The nanobody covers a patch of strands and loops on a proteinase inhibitor I42 chagasin domain-containing protein from Acetobacteraceae, a surface where aromatic side chains mix with polar and charged ones. All the structures and outcomes here are model predictions, and none comes from an experiment.

Target sequence, possibly one domain of the protein: MKKLIVFLAIMIPNIAFADDGAITSKVNDTFNFELKSNPSTGYGWMIKKIPDNVVLFSMSYIPSKDCENGMAGCGGVERFYFKSIKAGSGKIELKYGRAFESLPKESTFKYVNVTK

Starting nanobody: QVQLQESGGGLVQAGSSLRLACAATGSILIILEMGWYRQAPGKQRGMVAIISSGGSTNYADSVKGRFTISRDNAKNTVYLQMNSLKPEDTATYYCHALVLIRDGGDITPDNYWGQGTQVTVSS

Modelled complex:
Amino acid sequence: MKKLIVFLAIMIPNIAFADDGAITSKVNDTFNFELKSNPSTGYGWMIKKIPDNVVLFSMSYIPSKDCENGMAGCGGVERFYFKSIKAGSGKIELKYGRAFESLPKESTFKYVNVTK
Amino acid sequence: QVQLQESGGGLVQAGSSLRLACAATGSILIILEMGWYRQAPGKQRGMVAIISSGGSTNYADSVKGRFTISRDNAKNTVYLQMNSLKPEDTATYYCHALVLIRDGGDITPDNYWGQGTQVTVSS
């Protein structure tokens, strides 16, 4: 069974909620997500808000395979690892920028539903 | 969808000047950074000059004092003024932009590259 982001609605090999791409998790399970990034000049994702039903425990940068030769100006993804610690719904708010500059007004949200 | 259109390369004698231009078009929320990278045969692509949306610049040591990057925010265009050109400056010059685009309800940073323009400096 296939989940199509381009088409409406849907799902993963297990439980499907009617959702807009929200992450589903159970208490004590872990989950992760990736966001595009290019940190070659100091830009990166900054987490502005974490809801109280999850905790961040790790993050990593994974360069694109096209960038493996140390090529300047290349990008990849940032991956964020969370543990679900109580049931409930929440959203993780992230902003993209550099620490020494003002951040954009715009955010990216990752919606999380945690079940028992 | 963002496109970068480069212009201004060519063949010149050492000591001459060239001006490169690169215009960004498409669905752009914010251009975080634009700049120029170059690649000579047998070498890795390297940074030449970059300029942020706030006007902050950074240059490779090999071009400091000879090259000047500037940006026209109204036209989403970056320029590289290259003075006192040397044979060592011979390379393909690539425009790069790091932009924020809107993808659905979210923002996404993405990288865009021009097709490259050849700069050849003869002795």

Numbering runs sequentially along each chain and follows no antibody scheme. The binder's CDR1 and CDR3 loops cover target Tyr43, Tyr96 and Pro104, with CDR3 also reaching target Lys36, Trp45 and Thr108. The binder's framework meets the target loop from Asn69 to Gly73. Each candidate is made from the parent, the best design so far, and compared with it.

Q: What does L98V, in CDR3, do to the starting design?

A: It scores far below the parent. Binder Leu98 rests against target Tyr43, and with valine the nanobody cannot be placed reliably. Valine is also hydrophobic but is shorter and branches nearer the backbone, so it may fail to reach the ring.

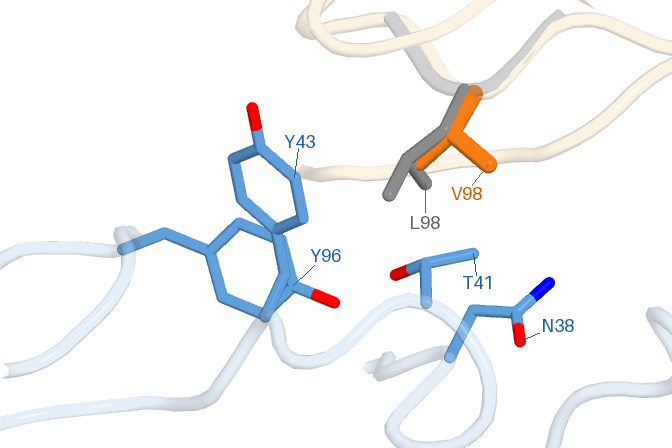
L98V is shown with the old side chain in gray, the new one in orange, and target Asn38, Thr41, Tyr43 and Tyr96 in blue. Throughout, dashed lines are the polar contacts of just the one model drawn; the description keeps to bonds found in a majority of the models.

Q: How does L100F, also in CDR3, compare?

A: This change is expected to hurt badly. Binder Leu100 lies against target Tyr96 and Pro104, whereas phenylalanine yields no dependable model of the complex. A rigid, larger ring may not fit the space that leucine occupies.

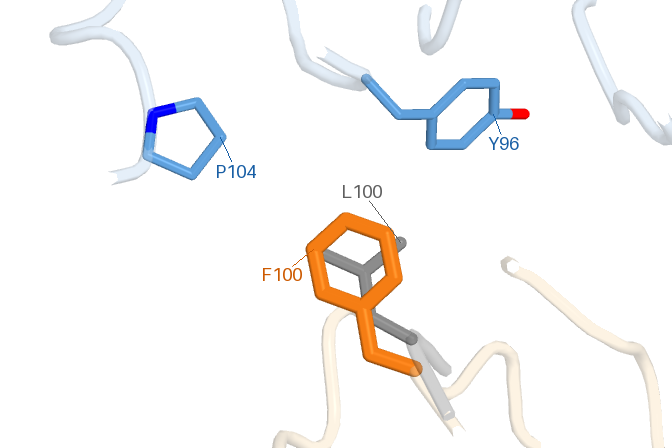
L100F appears beside target Tyr96 and Pro104.

Q: What follows from L32Y+E33T+I107S, spanning CDR1 and CDR3?

A: The candidate scores far below the parent, and its placement is uncertain. Binder Leu32 normally touches target Tyr43 and Tyr96, binder Glu33 hydrogen-bonds to target Thr41, and binder Ile107 lies along target Glu106 and Ser107. Enlarging the first side chain or shortening the others could spoil the fit, but their effects cannot be separated.

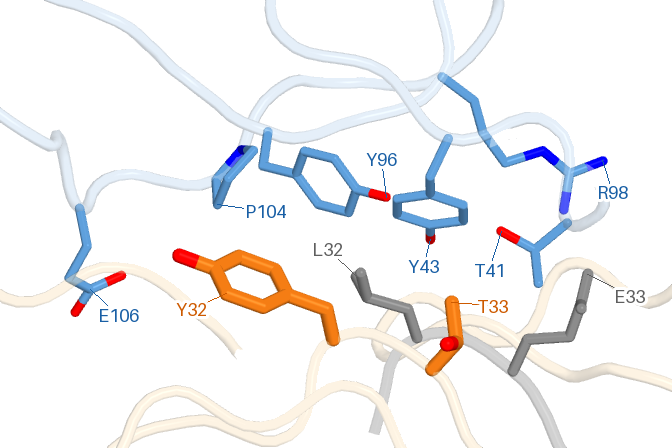
L32Y and E33T are drawn with target Thr41, Tyr43, Tyr96 and neighboring residues.

Q: How about L32W+E33Q+P109N, in the same loops?

A: Together these are expected to hurt greatly, and no trustworthy complex emerges. Beyond altering the CDR1 residues at target Tyr43, the candidate removes binder Pro109 from target Trp45 and Tyr96. Tryptophan may be too bulky, or polar asparagine may be a poor substitute for proline's rigid, nonpolar ring.

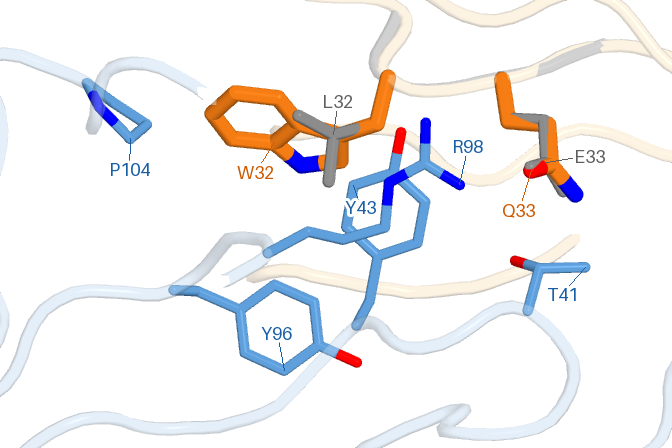
L32W and E33Q are laid onto the parent's pose near target Thr41, Tyr43 and Tyr96.

Q: Where does I30T+L32Q+S52D, in CDR1 and CDR2, land?

A: It scores far below the parent, with no settled position on the target. Binder Ile30 and Leu32 supply nonpolar surface to target Pro104 and the tyrosines respectively, and both become polar. Binder Ser52 only grazes target Tyr43, Arg98 and Glu101, but aspartate might be repelled by that glutamate. Either explanation is possible.

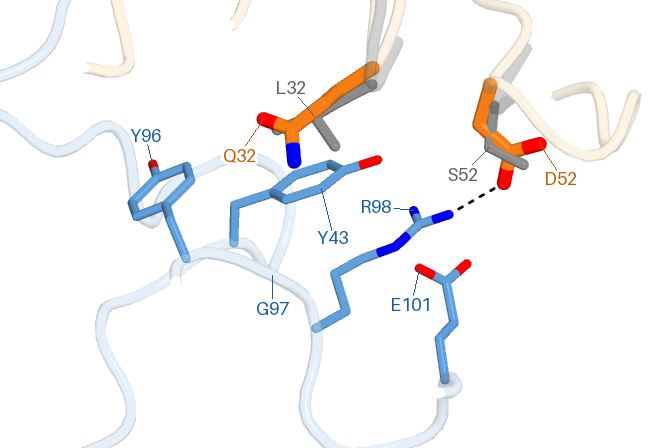
L32Q and S52D appear among target Tyr43, Tyr96, Arg98 and Glu101.

Q: What is the effect of I107L alone, in CDR3?

A: It is expected to hurt substantially. Leucine keeps isoleucine's contacts with target Glu106 and Ser107 and its backbone hydrogen bond to target Thr108. Elsewhere, binder Asp106 gains a salt bridge to target Lys110, but binder Arg45 loses its hydrogen bonds to target Ala72 and binder Tyr37 leaves target Gly73. Different branching may nudge the nanobody enough to loosen its framework contacts.

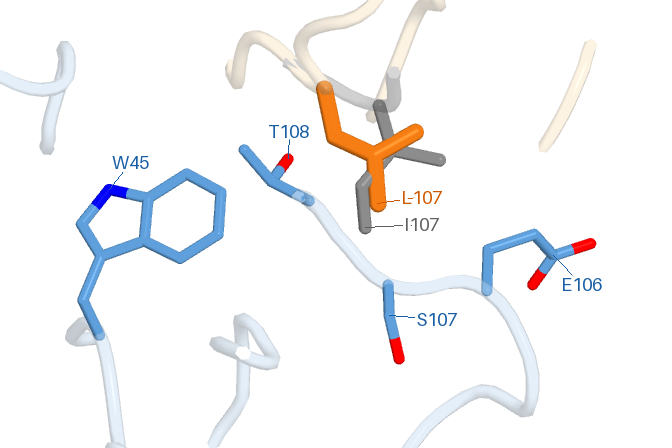
I107L is shown with target Trp45, Glu106, Ser107 and Thr108.

Q: How does N111D, near the end of CDR3, fare?

A: It scores above the parent and is carried forward. Aspartate touches and hydrogen-bonds to target Asn38 just as asparagine does. It has nearly the same shape and adds a negative charge, but the unchanged contacts do not explain the gain.

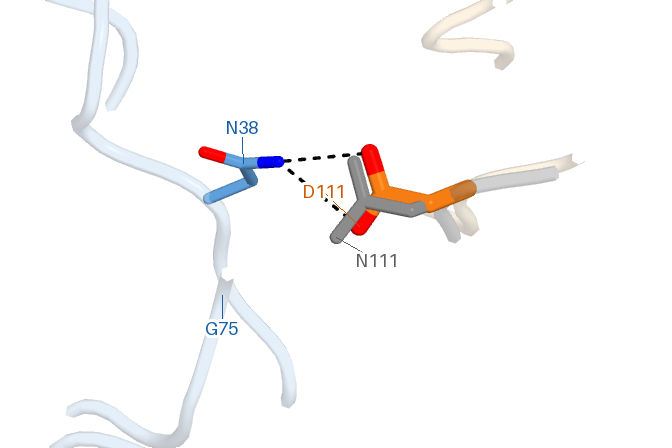
N111D is drawn beside target Asn38 and Gly75.

Q: What happens with L32F+I50L+D106S, one change in each CDR?

A: The set is expected to help, and it joins N111D in the parent. Binder Phe32 keeps the backbone hydrogen bond to target Tyr43, touches both tyrosines and now reaches target Pro104, surroundings that suit an aromatic ring. Binder position 50 draws back from target Thr41, and position 106 gives up target Thr108 and Phe109. Binder Leu29 and Leu100 ease off target Glu106 and Tyr96 respectively, and binder Asp111 loses its hydrogen bond. Phenylalanine plausibly offsets these losses, though no candidate isolates it.

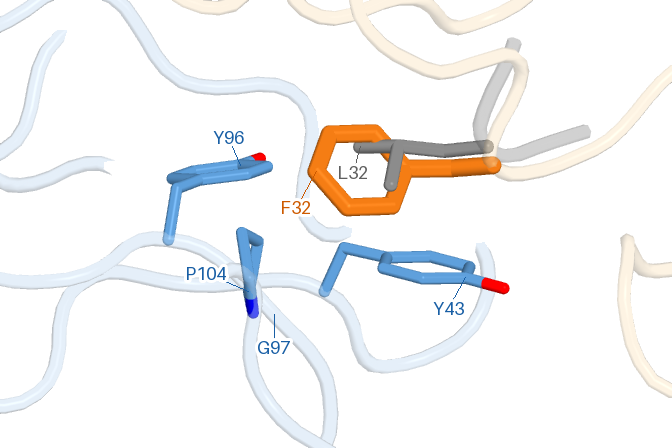
L32F appears with target Tyr43, Tyr96, Gly97 and Pro104.

Q: How does S52Y+I107L compare with this parent?

A: It scores far below. Binder Tyr52 makes fuller contact than serine, meeting target Thr41, Tyr43 and Arg98, but binder Glu33 loses target Thr41 and binder Phe32 loses target Pro104. Binder Leu107 retains its backbone bond while leaving target Ser107. Tyrosine may crowd CDR1, although I107L already fares badly on its own.

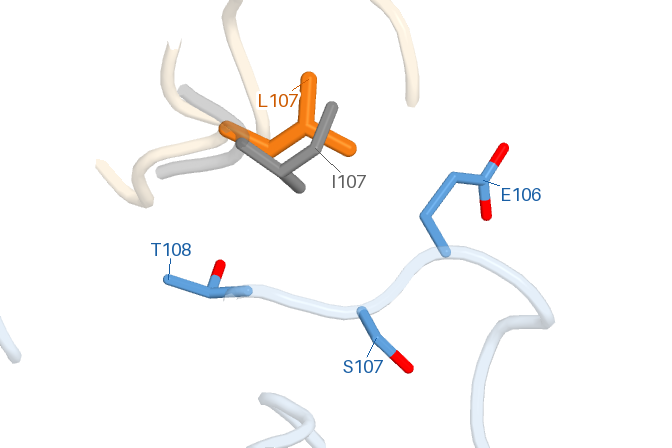
I107L is pictured alongside target Glu106, Ser107 and Thr108.

Q: And the pairing F32H+S52Y?

A: This too is expected to hurt severely. Binder His32 keeps the backbone bond and both target tyrosines but misses target Pro104. Binder Tyr52 leans on target Tyr43 and Arg98, and the parent's salt bridge from binder Glu33 to that arginine disappears. The smaller, more polar ring at 32 or the added bulk at 52 could be responsible.

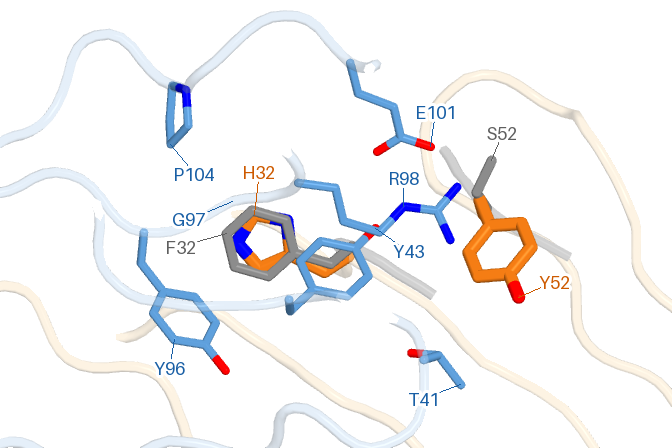
F32H and S52Y are shown amid target Tyr43, Tyr96, Arg98 and Pro104.

Q: What does L100R do in CDR3?

A: The candidate scores far below the parent. Binder Leu100 touches target Pro104, and arginine leaves the complex without a reliable arrangement. Since phenylalanine also fails here, the site seems to prefer a nonpolar side chain of moderate size.

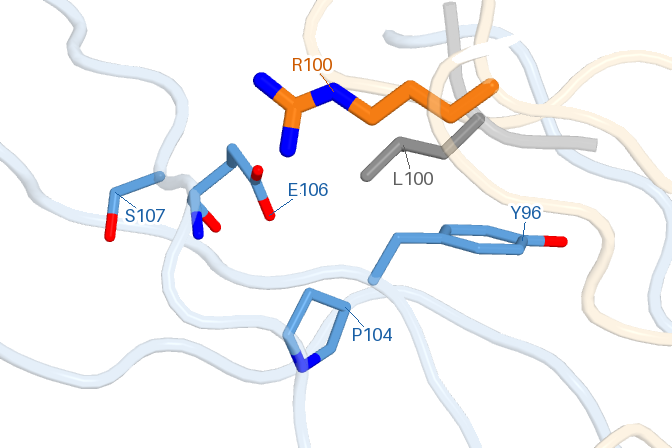
L100R is overlaid on the parent's pose with target Tyr96, Pro104, Glu106 and Ser107.

Q: How does S52N+D103R+D110G, across CDR2 and CDR3, turn out?

A: It is expected to hurt a great deal. Binder Asn52 gains a hydrogen bond to target Glu101, and binder position 103 has no lasting contact before or after. Glycine removes binder Asp110's salt bridge to target Lys36, and binder Glu33 loses its bridge to target Arg98. The missing charge pairs may outweigh the new bond.

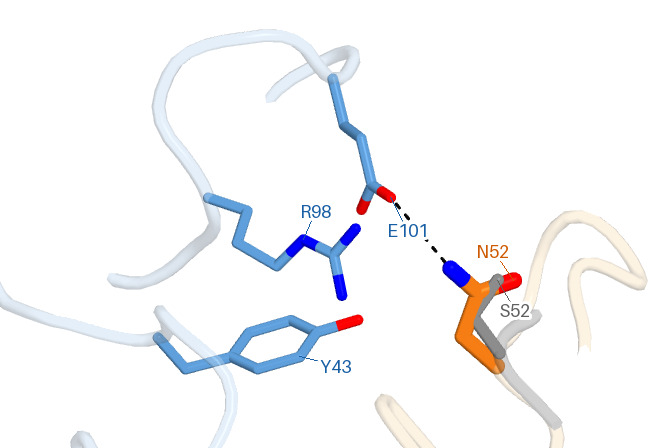
S52N is drawn near target Tyr43, Arg98 and Glu101.

Q: What comes of I107D, in CDR3?

A: Aspartate scores far below the parent's isoleucine and gives no credible placement. It would put a negative charge beside target Glu106, which may repel it. Uncharged leucine also does poorly here, so isoleucine's shape probably matters as well.

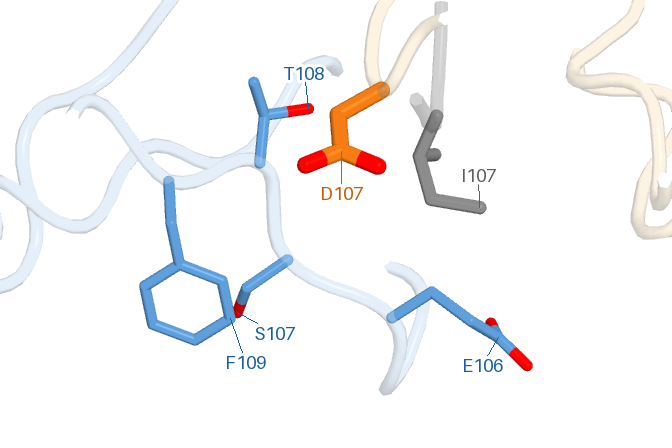
I107D appears with target Glu106, Ser107, Thr108 and Phe109.

Q: What about L29N, in CDR1?

A: This change is expected to hurt sharply. Binder Leu29 only brushes target Glu106, and asparagine makes no consistent contact, yet the whole nanobody shifts. Binder Ile30 leaves target Pro104 and binder Phe32 leaves target Tyr43, while binder Tyr37 moves onto target Thr41. Leucine may help hold CDR1 in shape, a role that target contacts alone would not reveal.

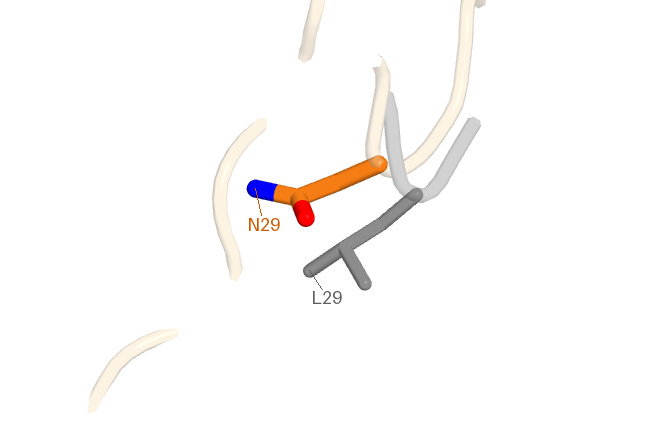
L29N is shown with the old binder laid onto the new pose and no target residue near enough to draw.

Q: Where does F32M+P109M, in CDR1 and CDR3, stand?

A: It scores about level with the parent, which stays in place. Binder Met32 keeps target Tyr43 and Pro104 but not Tyr96. Binder Met109 keeps target Tyr96 and trades Trp45 for Lys36, Ser37 and Asn38. Binder Leu98 and Leu100 also gain target Tyr96, while binder Ile30 loses target Pro104. Flexible, nonpolar methionines seem to allow a different but comparable fit.

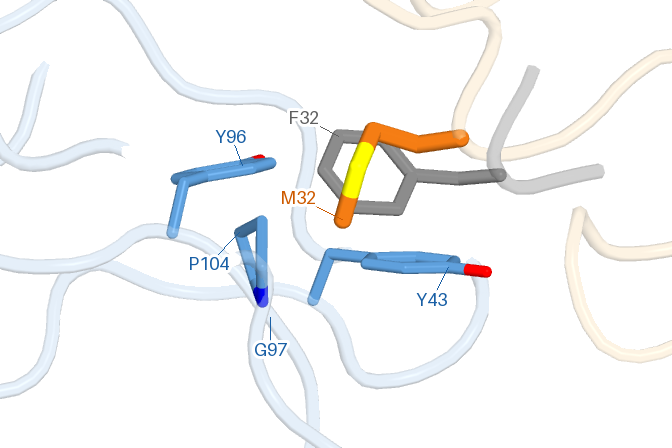
F32M is pictured with target Tyr43, Tyr96, Gly97 and Pro104.

Q: How does I30Y+E33Q, within CDR1, perform?

A: The pair scores above the parent and is kept. Binder Tyr30 takes over the contact with target Pro104, a good partner for an aromatic ring. Neutral Gln33 in the binder loses the salt bridge to target Arg98 but still touches target Tyr43 and hydrogen-bonds to Thr41. Binder Leu29 regains target Glu106, binder Phe32 adds target Gly97, and binder Asp111 bonds to target Asn38 again. CDR1 may be better seated, though neither change can claim the credit alone.

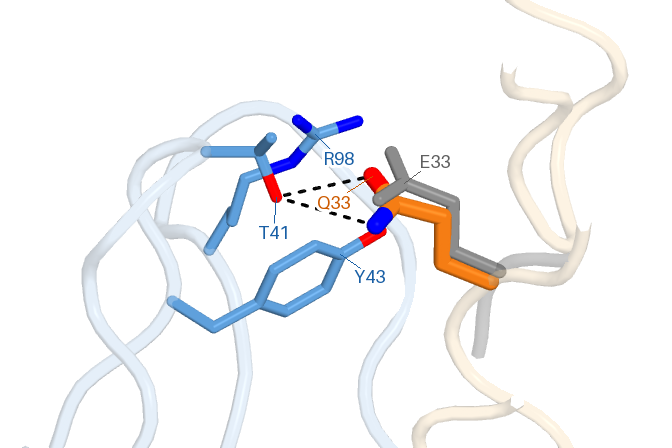
E33Q is shown next to target Thr41, Tyr43 and Arg98.

Q: What is the result of L29I+P109Y, in CDR1 and CDR3?

A: These changes are expected to hurt heavily, and the nanobody's position becomes uncertain. In the parent, binder Leu29 meets target Glu106 and binder Pro109 sits against target Trp45 and Tyr96. Altered branching could disturb CDR1, or tyrosine could be too large for proline's place.

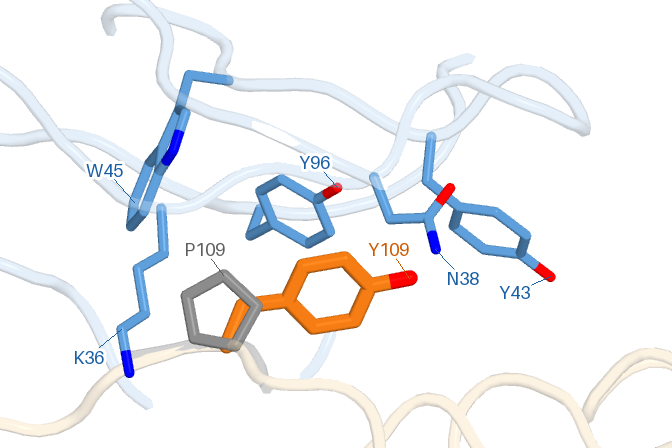
P109Y is superimposed on the parent's pose near target Lys36, Asn38, Trp45 and Tyr96.

The best design carries I30Y+L32F+E33Q+I50L+D106S+N111D. It scores far above the starting nanobody, and its interface is predicted with confidence.

Final sequence: QVQLQESGGGLVQAGSSLRLACAATGSILYIFQMGWYRQAPGKQRGMVALISSGGSTNYADSVKGRFTISRDNAKNTVYLQMNSLKPEDTATYYCHALVLIRDGGSITPDDYWGQGTQVTVSS

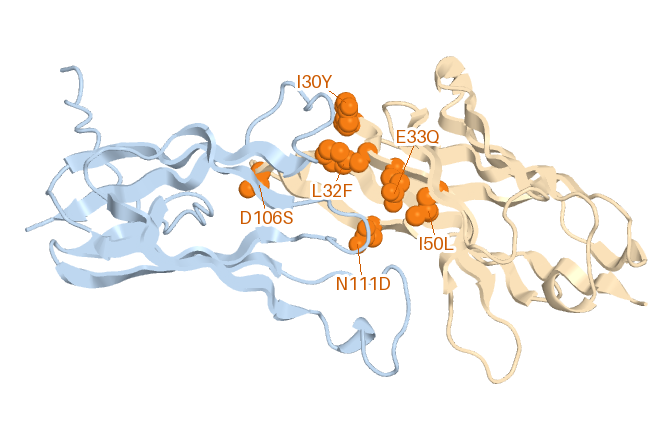
The whole final complex has the target in pale blue, the binder in pale orange, and the side chains that differ from the start as orange spheres.

The predictions favor a close nonpolar fit over target Tyr43, Trp45, Tyr96 and Pro104. The binder supplies it with aromatic Tyr30 and Phe32, leucines at 98 and 100, and Pro109, although paired methionines at 32 and 109 are tolerated. They also favor keeping binder Leu29 and Ile107 beside target Glu106.

Around this patch, the favored design has polar partners: binder Gln33 for target Thr41, a small Ser52 for target Glu101, Asp110 for target Lys36, and Asp111 for target Asn38. Framework Tyr37, Gln44, Arg45 and Trp113 hold the target's Asn69 to Gly73 loop, while close contacts from binder positions 50 and 106 appear dispensable.

The clearest things to avoid in the binder come from single changes: a shorter side chain at 98, a bulky or charged one at 100, a polar one at 29, and leucine or aspartate at 107. With less certainty, because the changes come in groups, the predictions also disfavor polar or oversized residues at 32 and 109, tyrosine at 52, and removal of the negative charge at 110.